A helical minibinder against a TrmB domain

The starting design was a 68-residue minibinder that lay against its target mainly through its second helix, with help from the third. The target was a TrmB N-terminal domain-containing transcription regulator from Bacteroidota. All the structures and outcomes here were predicted by computation, and none was checked in an experiment.

Target sequence: MEKYRDRIEKISITMESLGLTPVAARVYIYLLLSEEHQATFEQIVDYFKVSKSAVSNALKMLESVKMIESKTIGGQRKRYFSANLRNIFREEYLTARIKVFFDIMDDVRSIREIDDDFSKELEDVSILYKMMLVEIPMMLERWRRTVALNRKDK

Starting binder: SDFLDRLSPQLKRDAAFMTLLVGFNMSMDLREAGDDDDGDDAEEARRSASGIMKSAMSLARKILRSIN

Here is the predicted structure of the unmutated complex.
Amino acid sequence: MEKYRDRIEKISITMESLGLTPVAARVYIYLLLSEEHQATFEQIVDYFKVSKSAVSNALKMLESVKMIESKTIGGQRKRYFSANLRNIFREEYLTARIKVFFDIMDDVRSIREIDDDFSKELEDVSILYKMMLVEIPMMLERWRRTVALNRKDK
Amino acid sequence: SDFLDRLSPQLKRDAAFMTLLVGFNMSMDLREAGDDDDGDDAEEARRSASGIMKSAMSLARKILRSIN
């Protein structure tokens, strides 16, 4: 890991411009380069020589956006943090808020007693969200097919 | 860059939409986590959420401009 310090700093500057805090950017790149893509809290603190609170805040941010996950290895009481590249592309993650908003719009439509222009607008908006719920799985399937074809072509 | 240029127009539109959708969900995750926090942590979460969404919009625009 010591051989990567300059590279981590350079890549992390780009990650900061994408909206991550400076420590979160560095921690994430560190995890991507680590053997098995994981590390303990103590390893991260020791490597960067930053406060424990700064590392804790960075890990909280990264967990919140699903870029990392944690687990505890049973007999050791230590938490391991690992990068996860797939969580943010899962259908369930991508659609959860759209489903909630669609359900709200549908409930409001069912409560309204007047079939006026506003009720028709609510229906139009509801149809848009329903179309998004259909399109997202279709896009993910096209992506899976593209990746599979690319692997065959090498 | 070379990979994005090789994608069909449909796949480029998919990538742009997915970029925006990922950015939206990550931005909302940060805002929701910040709602449970106190002043300084909540403000940092909102700033990071805005930054992530702006970056997603910028990238989606680049992808869409690569069509044609």

Along helix 2, the binder's F17, M18, L21 and V22 covered a hydrophobic surface formed by the target's I88, F89, L94, M132, I136, M139 and L140. Farther on, binder N25, D29 and E32 gathered around target R97, while binder M26 and L30 rested against target V65 and its neighbors. Helix 3 ran past target residues S17 to T21. Each variant was built on the baseline, the best design up to that point, and substitutions always refer to the binder.

Variant 1 carried D14Y, L30W, A33S and G51Y. D14 had packed against target M139 and formed a salt bridge with R142, L30 had touched target M61 and V65, and A33 and G51 had only grazed the target. The predicted association was strongly disfavored relative to the baseline. No reliable pose emerged. Three new aromatic rings may have crowded the interface, and the charge facing R142 was gone.

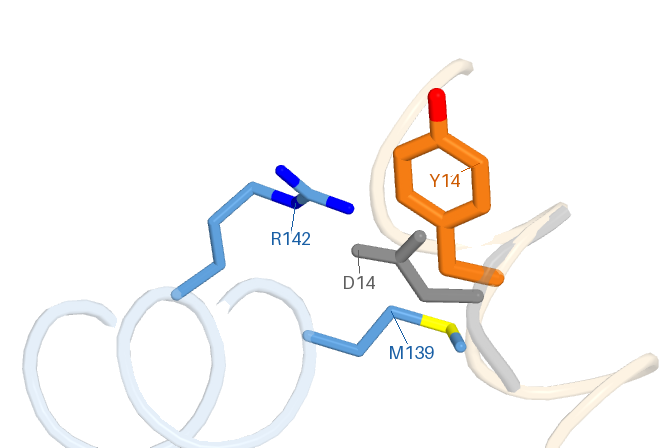
D14Y near target M139 and R142, overlaid on the baseline pose, with the old side chain gray, the new one orange and target residues blue. Each close-up shows one of several predicted models, with close polar atoms joined by dashes; a bond that most other predictions lack is treated as absent in the text.

Variant 2 paired D29Y with G51Y. D29 had formed salt bridges with target K66 and R97 and a hydrogen bond with Y93, while G51 had brushed target L18 and G19. The computed verdict was greatly reduced binding, and the binder could not be placed with confidence. Tyrosine cannot replace a carboxylate between two positive side chains, which was a likely cost, although the ring at 51 may have contributed.

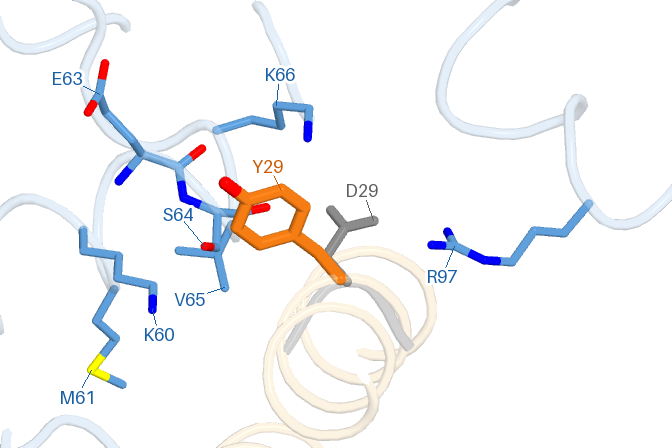
D29Y overlaid on the baseline pose, near target S64, V65, K66 and R97.

Variant 3 combined E32L and I52D. E32 had paired with target R97, and I52 had lain against target G19. With these installed, the binder was predicted to be far inferior, and its position was uncertain. Each substitution plausibly mismatched its surroundings, putting a hydrocarbon beside arginine and a charge where a nonpolar side chain had packed.

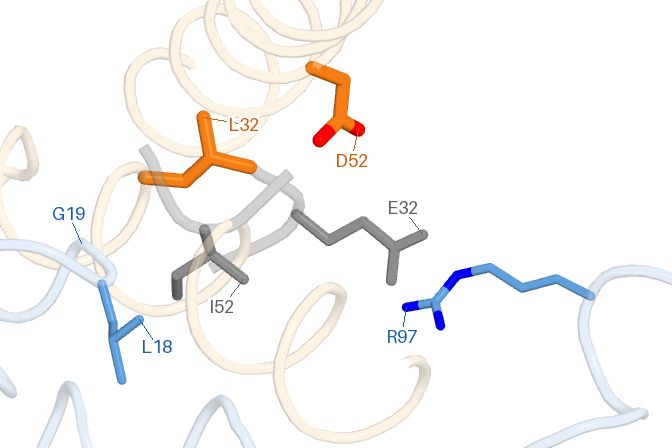
I52D and E32L overlaid on the baseline pose, with target L18, G19 and R97.

Variant 4 introduced D14M and E44Q. D14 had contacted target M139 and R142, and E44 had rested on target T21. Adding the pair was expected to make binding much weaker, and it yielded no dependable pose. Both substitutions removed a negative charge, but only D14 had formed a salt bridge to the target, making it the likelier source of the loss.

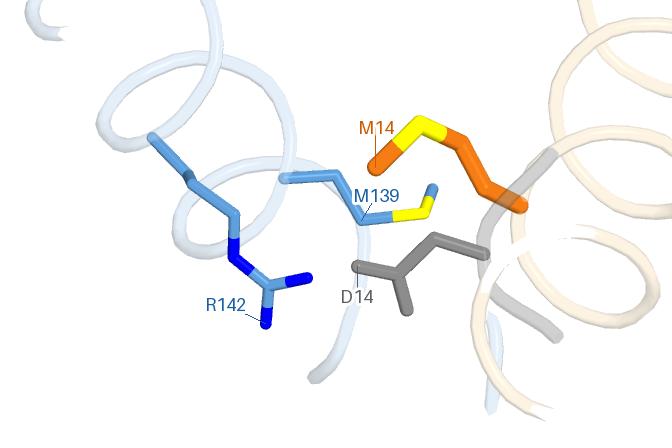
D14M with target M139 and R142.

Variant 5 brought in N25D and D29E. N25 had hydrogen-bonded with target Y93 and R97, next to the salt bridges from D29 to target K66 and R97. In the model, the binder now bound far less readily and had no well-defined placement. Extra negative charge near arginine might seem attractive, but this network probably depended on geometry too: aspartate lacks asparagine's side-chain donor, and glutamate reaches farther than aspartate.

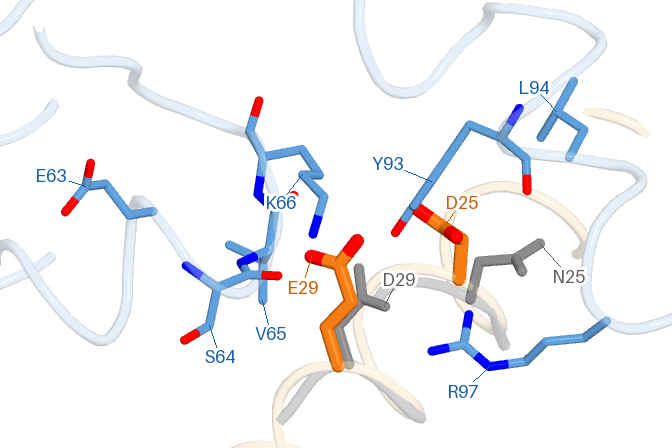
D29E and N25D overlaid on the baseline pose, near target K66, Y93 and R97.

Variant 6 made the substitutions M18L and L30M. M18 had packed against target L94, M139 and L140, and L30 against target M61 and V65. The predicted association was favored over the baseline, and both substitutions were carried forward. The new leucine kept target M139 and L140 but left L94, the new methionine kept both partners, and binder M26 gained target I88. Both sites stayed hydrophobic, so a subtly better fit may have been responsible, though the contacts offered no clear explanation.

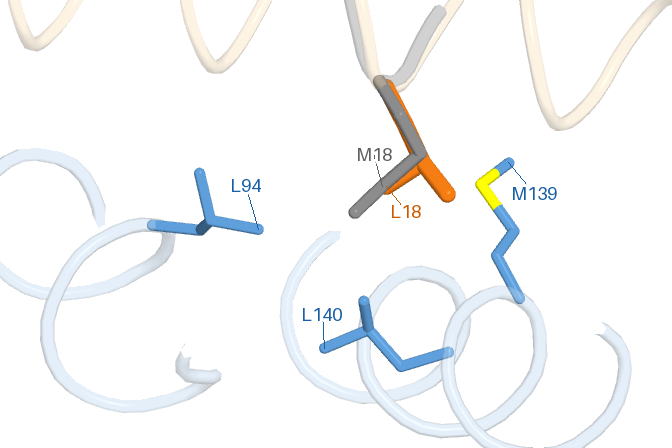
M18L with target L94, M139 and L140.

Variant 7 carried D37E, D41F, G51K and L59I. In the new baseline, D37, D41 and L59 had no lasting contact with the target, and G51 only skimmed target L18 and G19. The computed verdict was improved binding, and all four joined the baseline. F41 packed against target N57, K60 and M61, while E37, in the loop, formed a salt bridge with K60. Binder K51 lay on target G19, and I59 just reached target L18. Binder E44 lost target T21, and binder S55 lost a hydrogen bond to target S17. The wider coverage around K60 probably outweighed those losses, but no single substitution could be credited.

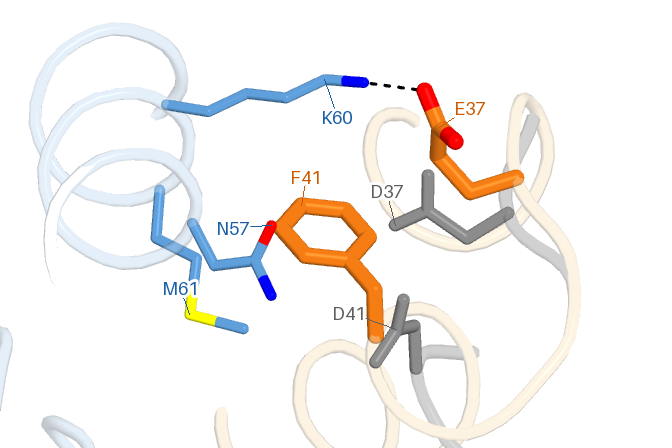
D41F and D37E with target N57, K60 and M61.

Variant 8 combined Q10E, L18D, M28I and K51E. Binder Q10 had touched target R142, binder L18 target M139 and L140, binder M28 target R97, and binder K51 target G19. With these installed, the binder was predicted to be much poorer. E10 gained a salt bridge to target R142 and I28 kept its contact, but D18 lost target L140 and E51 hardly reached the target. Placing a carboxylate on a hydrophobic patch likely cost more than the new ion pair returned.

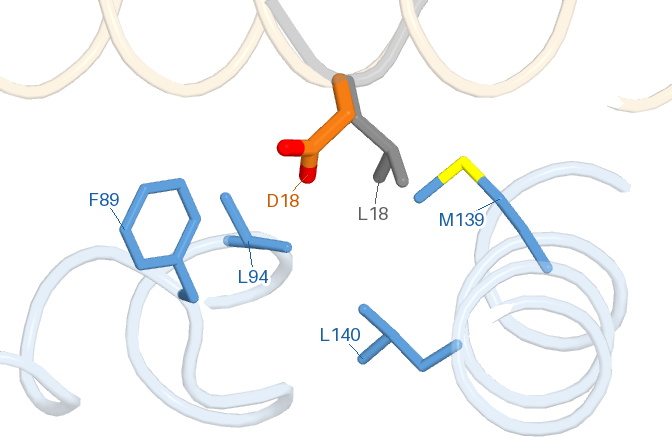
L18D with target F89, L94, M139 and L140.

Variant 9 introduced M26F, D35A, A45Q and S50T. M26 had packed against target V65, M67 and I88, A45 had grazed target M61, and the other two had no stable contacts. Adding these was expected to weaken binding. F26 added packing against target Y93, and Q45 settled on target M61. However, the backbone hydrogen bonds from binder positions 25 and 26 to Y93 disappeared, and binder L18 and V22 each lost a hydrophobic partner. The rigid ring may have nudged helix 2 out of place.

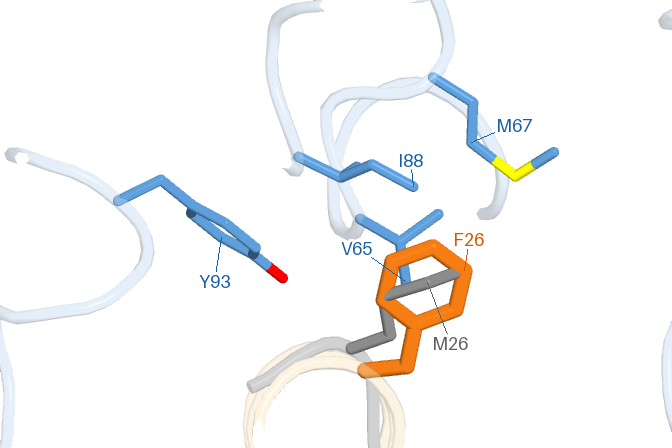
M26F with target V65, M67, I88 and Y93.

Variant 10 brought in D14Y, L21E, M28D and S55I. D14 had paired with target R142, L21 had packed against target L94 and I136, M28 against target R97, and S55 against target L18. The modelled binder now bound far less readily, with no trustworthy pose. It had given up a salt bridge and put a charge against hydrophobic residues, and either could have been responsible.

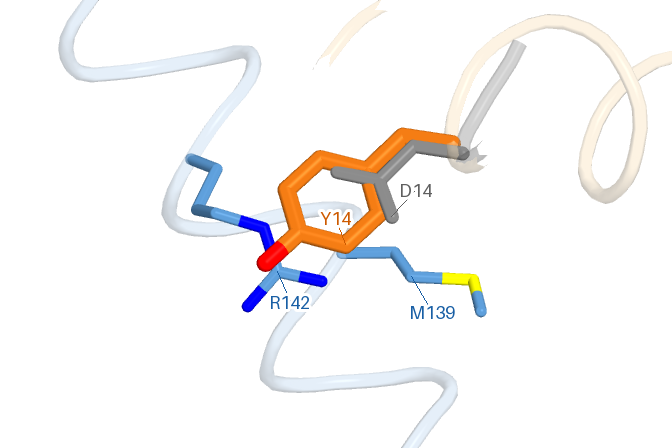
D14Y overlaid on the baseline pose, with target M139 and R142.

Variant 11 carried D14E, A45L, K51R and S55D. D14 had contacted target M139 and R142, A45 had brushed target M61, and K51 and S55 had rested on target G19 and L18, respectively. The predicted association was disfavored relative to the baseline. E14 kept the salt bridge, R51 and D55 hydrogen-bonded to the target backbone, and L45 packed against target M61. Meanwhile, binder F41 lost M61, and binder E37 no longer packed against target K60. The leucine may have displaced the phenylalanine, and the new hydrogen bonds apparently did not compensate.

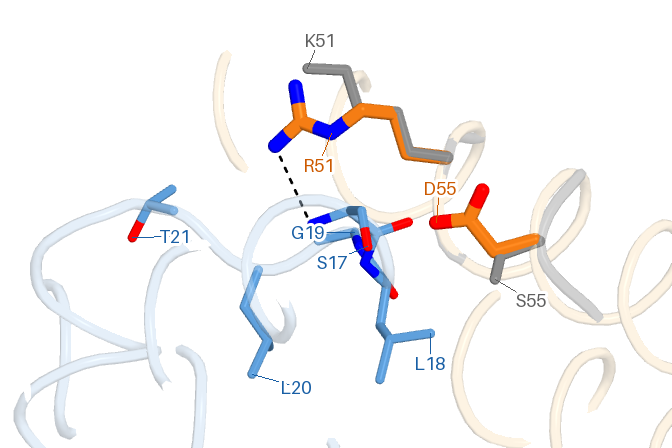
S55D and K51R beside target residues S17 to T21.

Variant 12 paired V22F with D29Y. V22 had nestled against target I88 and F89, and D29 had bonded with target K66, Y93 and R97. The computed verdict was sharply reduced binding. F22 traded target F89 for L94. Y29 packed against target V65, K66 and Y93 but made neither the salt bridges nor the hydrogen bond, and binder N25 lost a hydrogen bond to target R97. As in variant 2, the missing aspartate was a likely cause, though again it had not changed alone.

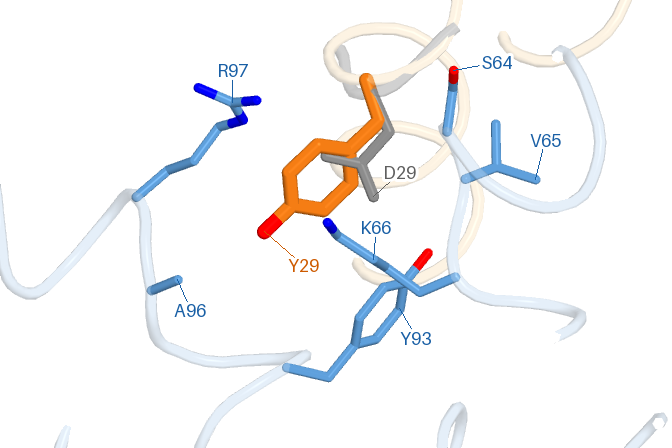
D29Y with target V65, K66, Y93 and R97.

Variant 13 shortened two side chains with D14A and E32D. These residues had formed salt bridges with target R142 and R97, respectively. With both installed, the binder was predicted to be inferior. D32 still reached R97, but A14 lost R142 and scarcely met target M139. Binder D29 also lost its bridge to target K66, and binder L18 slipped off target L140. The loss of ion pairs offered a plausible explanation.

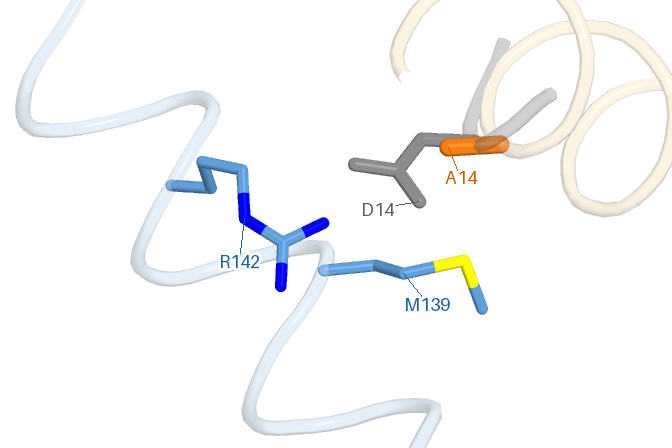
D14A with target M139 and R142.

Variant 14 combined L11R, L18N, F41L and K51A. L11 had lightly touched target R142 and T146, and binder L18 had packed against target M139 and L140. F41 had covered target N57, K60 and M61, and K51 had met target G19. Adding these was expected to make binding much weaker, and no convincing pose was found. Possible causes included arginine facing arginine, a polar amide on the hydrophobic patch and reduced coverage by helix 3.

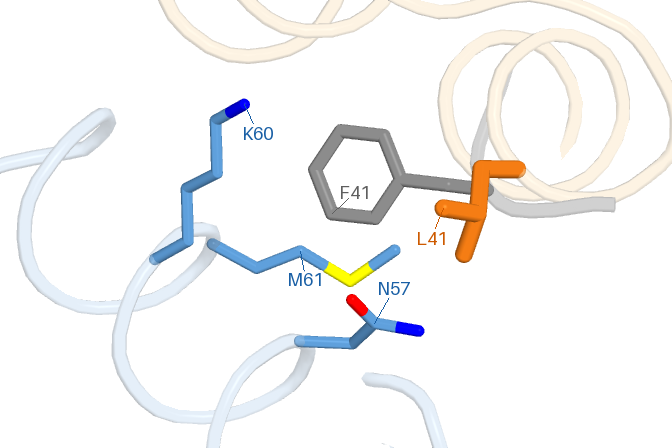
F41L overlaid on the baseline pose, with target N57, K60 and M61.

Variant 15 introduced L21I and A45G. Binder L21 had spanned target L94 and I136, while A45 had grazed target M61. In the model, the binder now bound less readily. I21 kept L94 but lost I136, and binder L18 lost target L140. Isoleucine branches closer to the backbone and may have fitted less well, while glycine may have destabilized helix 3.

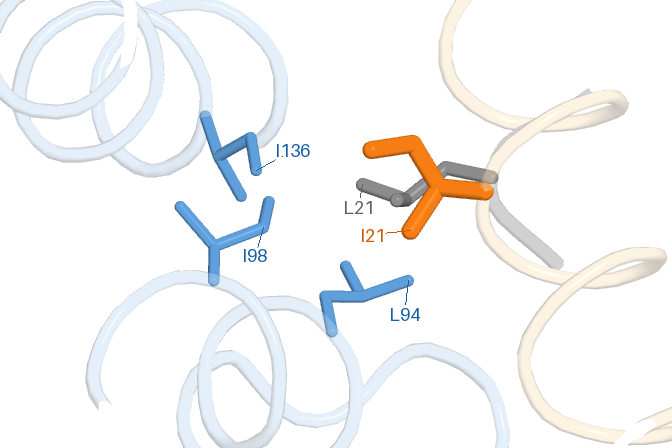
L21I with target L94, I98 and I136.

Variant 16 carried F24Y, M26Q, M30I and F41I. F24 had lain on target R97, M26 on target V65, M67 and I88, M30 on target M61 and V65, and F41 on target N57, K60 and M61. The predicted association was strongly disfavored relative to the baseline. Y24 gained packing against target I98 and F101, along with hydrogen bonds to the target backbone. But Q26 retained only V65, and neither isoleucine held a contact. Uncovering the surface around target M61 probably overwhelmed any local gain.

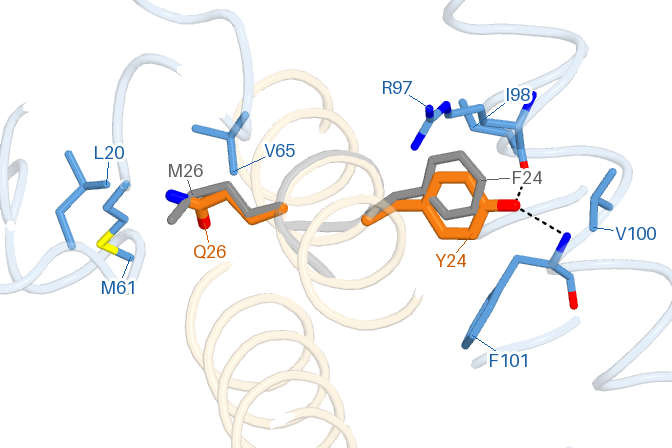
M26Q and F24Y, with the earlier binder overlaid on the new pose, near target V65, R97, I98 and F101.

Variant 17 brought in L21F, D29E, A33Q and I59V. Binder L21 had packed against target L94 and I136, and D29 had bonded with target K66, Y93 and R97. A33 and I59 had only brushed target S64 and L18. The computed verdict was reduced binding. F21 traded L94 for target M132, Q33 packed against S64, and V59 lost touch with the target. E29 kept the bridge to R97 but lost the K66 bridge and the Y93 hydrogen bond, suggesting that the right charge needed the right length.

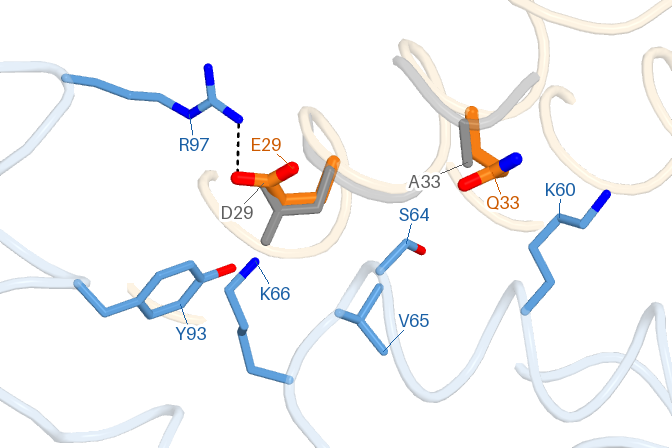
D29E and A33Q with target S64, K66, Y93 and R97.

The best design overall was variant 7, which carried M18L, L30M, D37E, D41F, G51K and L59I. It was predicted to bind far better than the starting design, with a confidently modelled interface.

Final binder: SDFLDRLSPQLKRDAAFLTLLVGFNMSMDMREAGDDEDGDFAEEARRSASKIMKSAMSIARKILRSIN

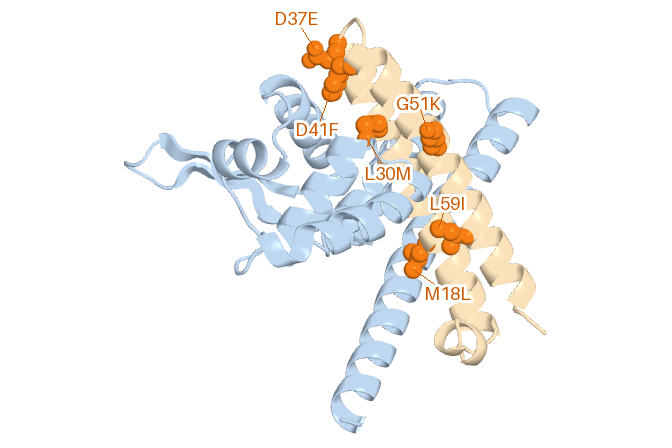
The final complex, with the target pale blue, the binder pale orange and side chains that differ from the start shown as orange spheres.

Because substitutions always came in groups, preferences at single positions remained inferences. The predictions favored a well-fitted hydrophobic face on helix 2: F17, L18, L21 and V22 against the target's I88, F89, L94, I136, M139 and L140, followed by flexible methionines at 26 and 30 over target V65 and its neighbors. Around that face they favored precisely placed polar groups, with D14 facing target R142, N25 and E32 engaging target R97, and the short D29 linking target K66, Y93 and R97. The best design also placed an aromatic ring at 41 and a glutamate at 37 by target K60, with binder S48, K51, I52 and S55 lining target L18 and G19.

The predictions argued against charged or polar side chains at binder positions 18, 21 and 26, against removing the acids at 14 and 29, and against aromatic bulk at 21, 22, 26 and 29. New contacts were favored when the central packing and salt bridges survived alongside them.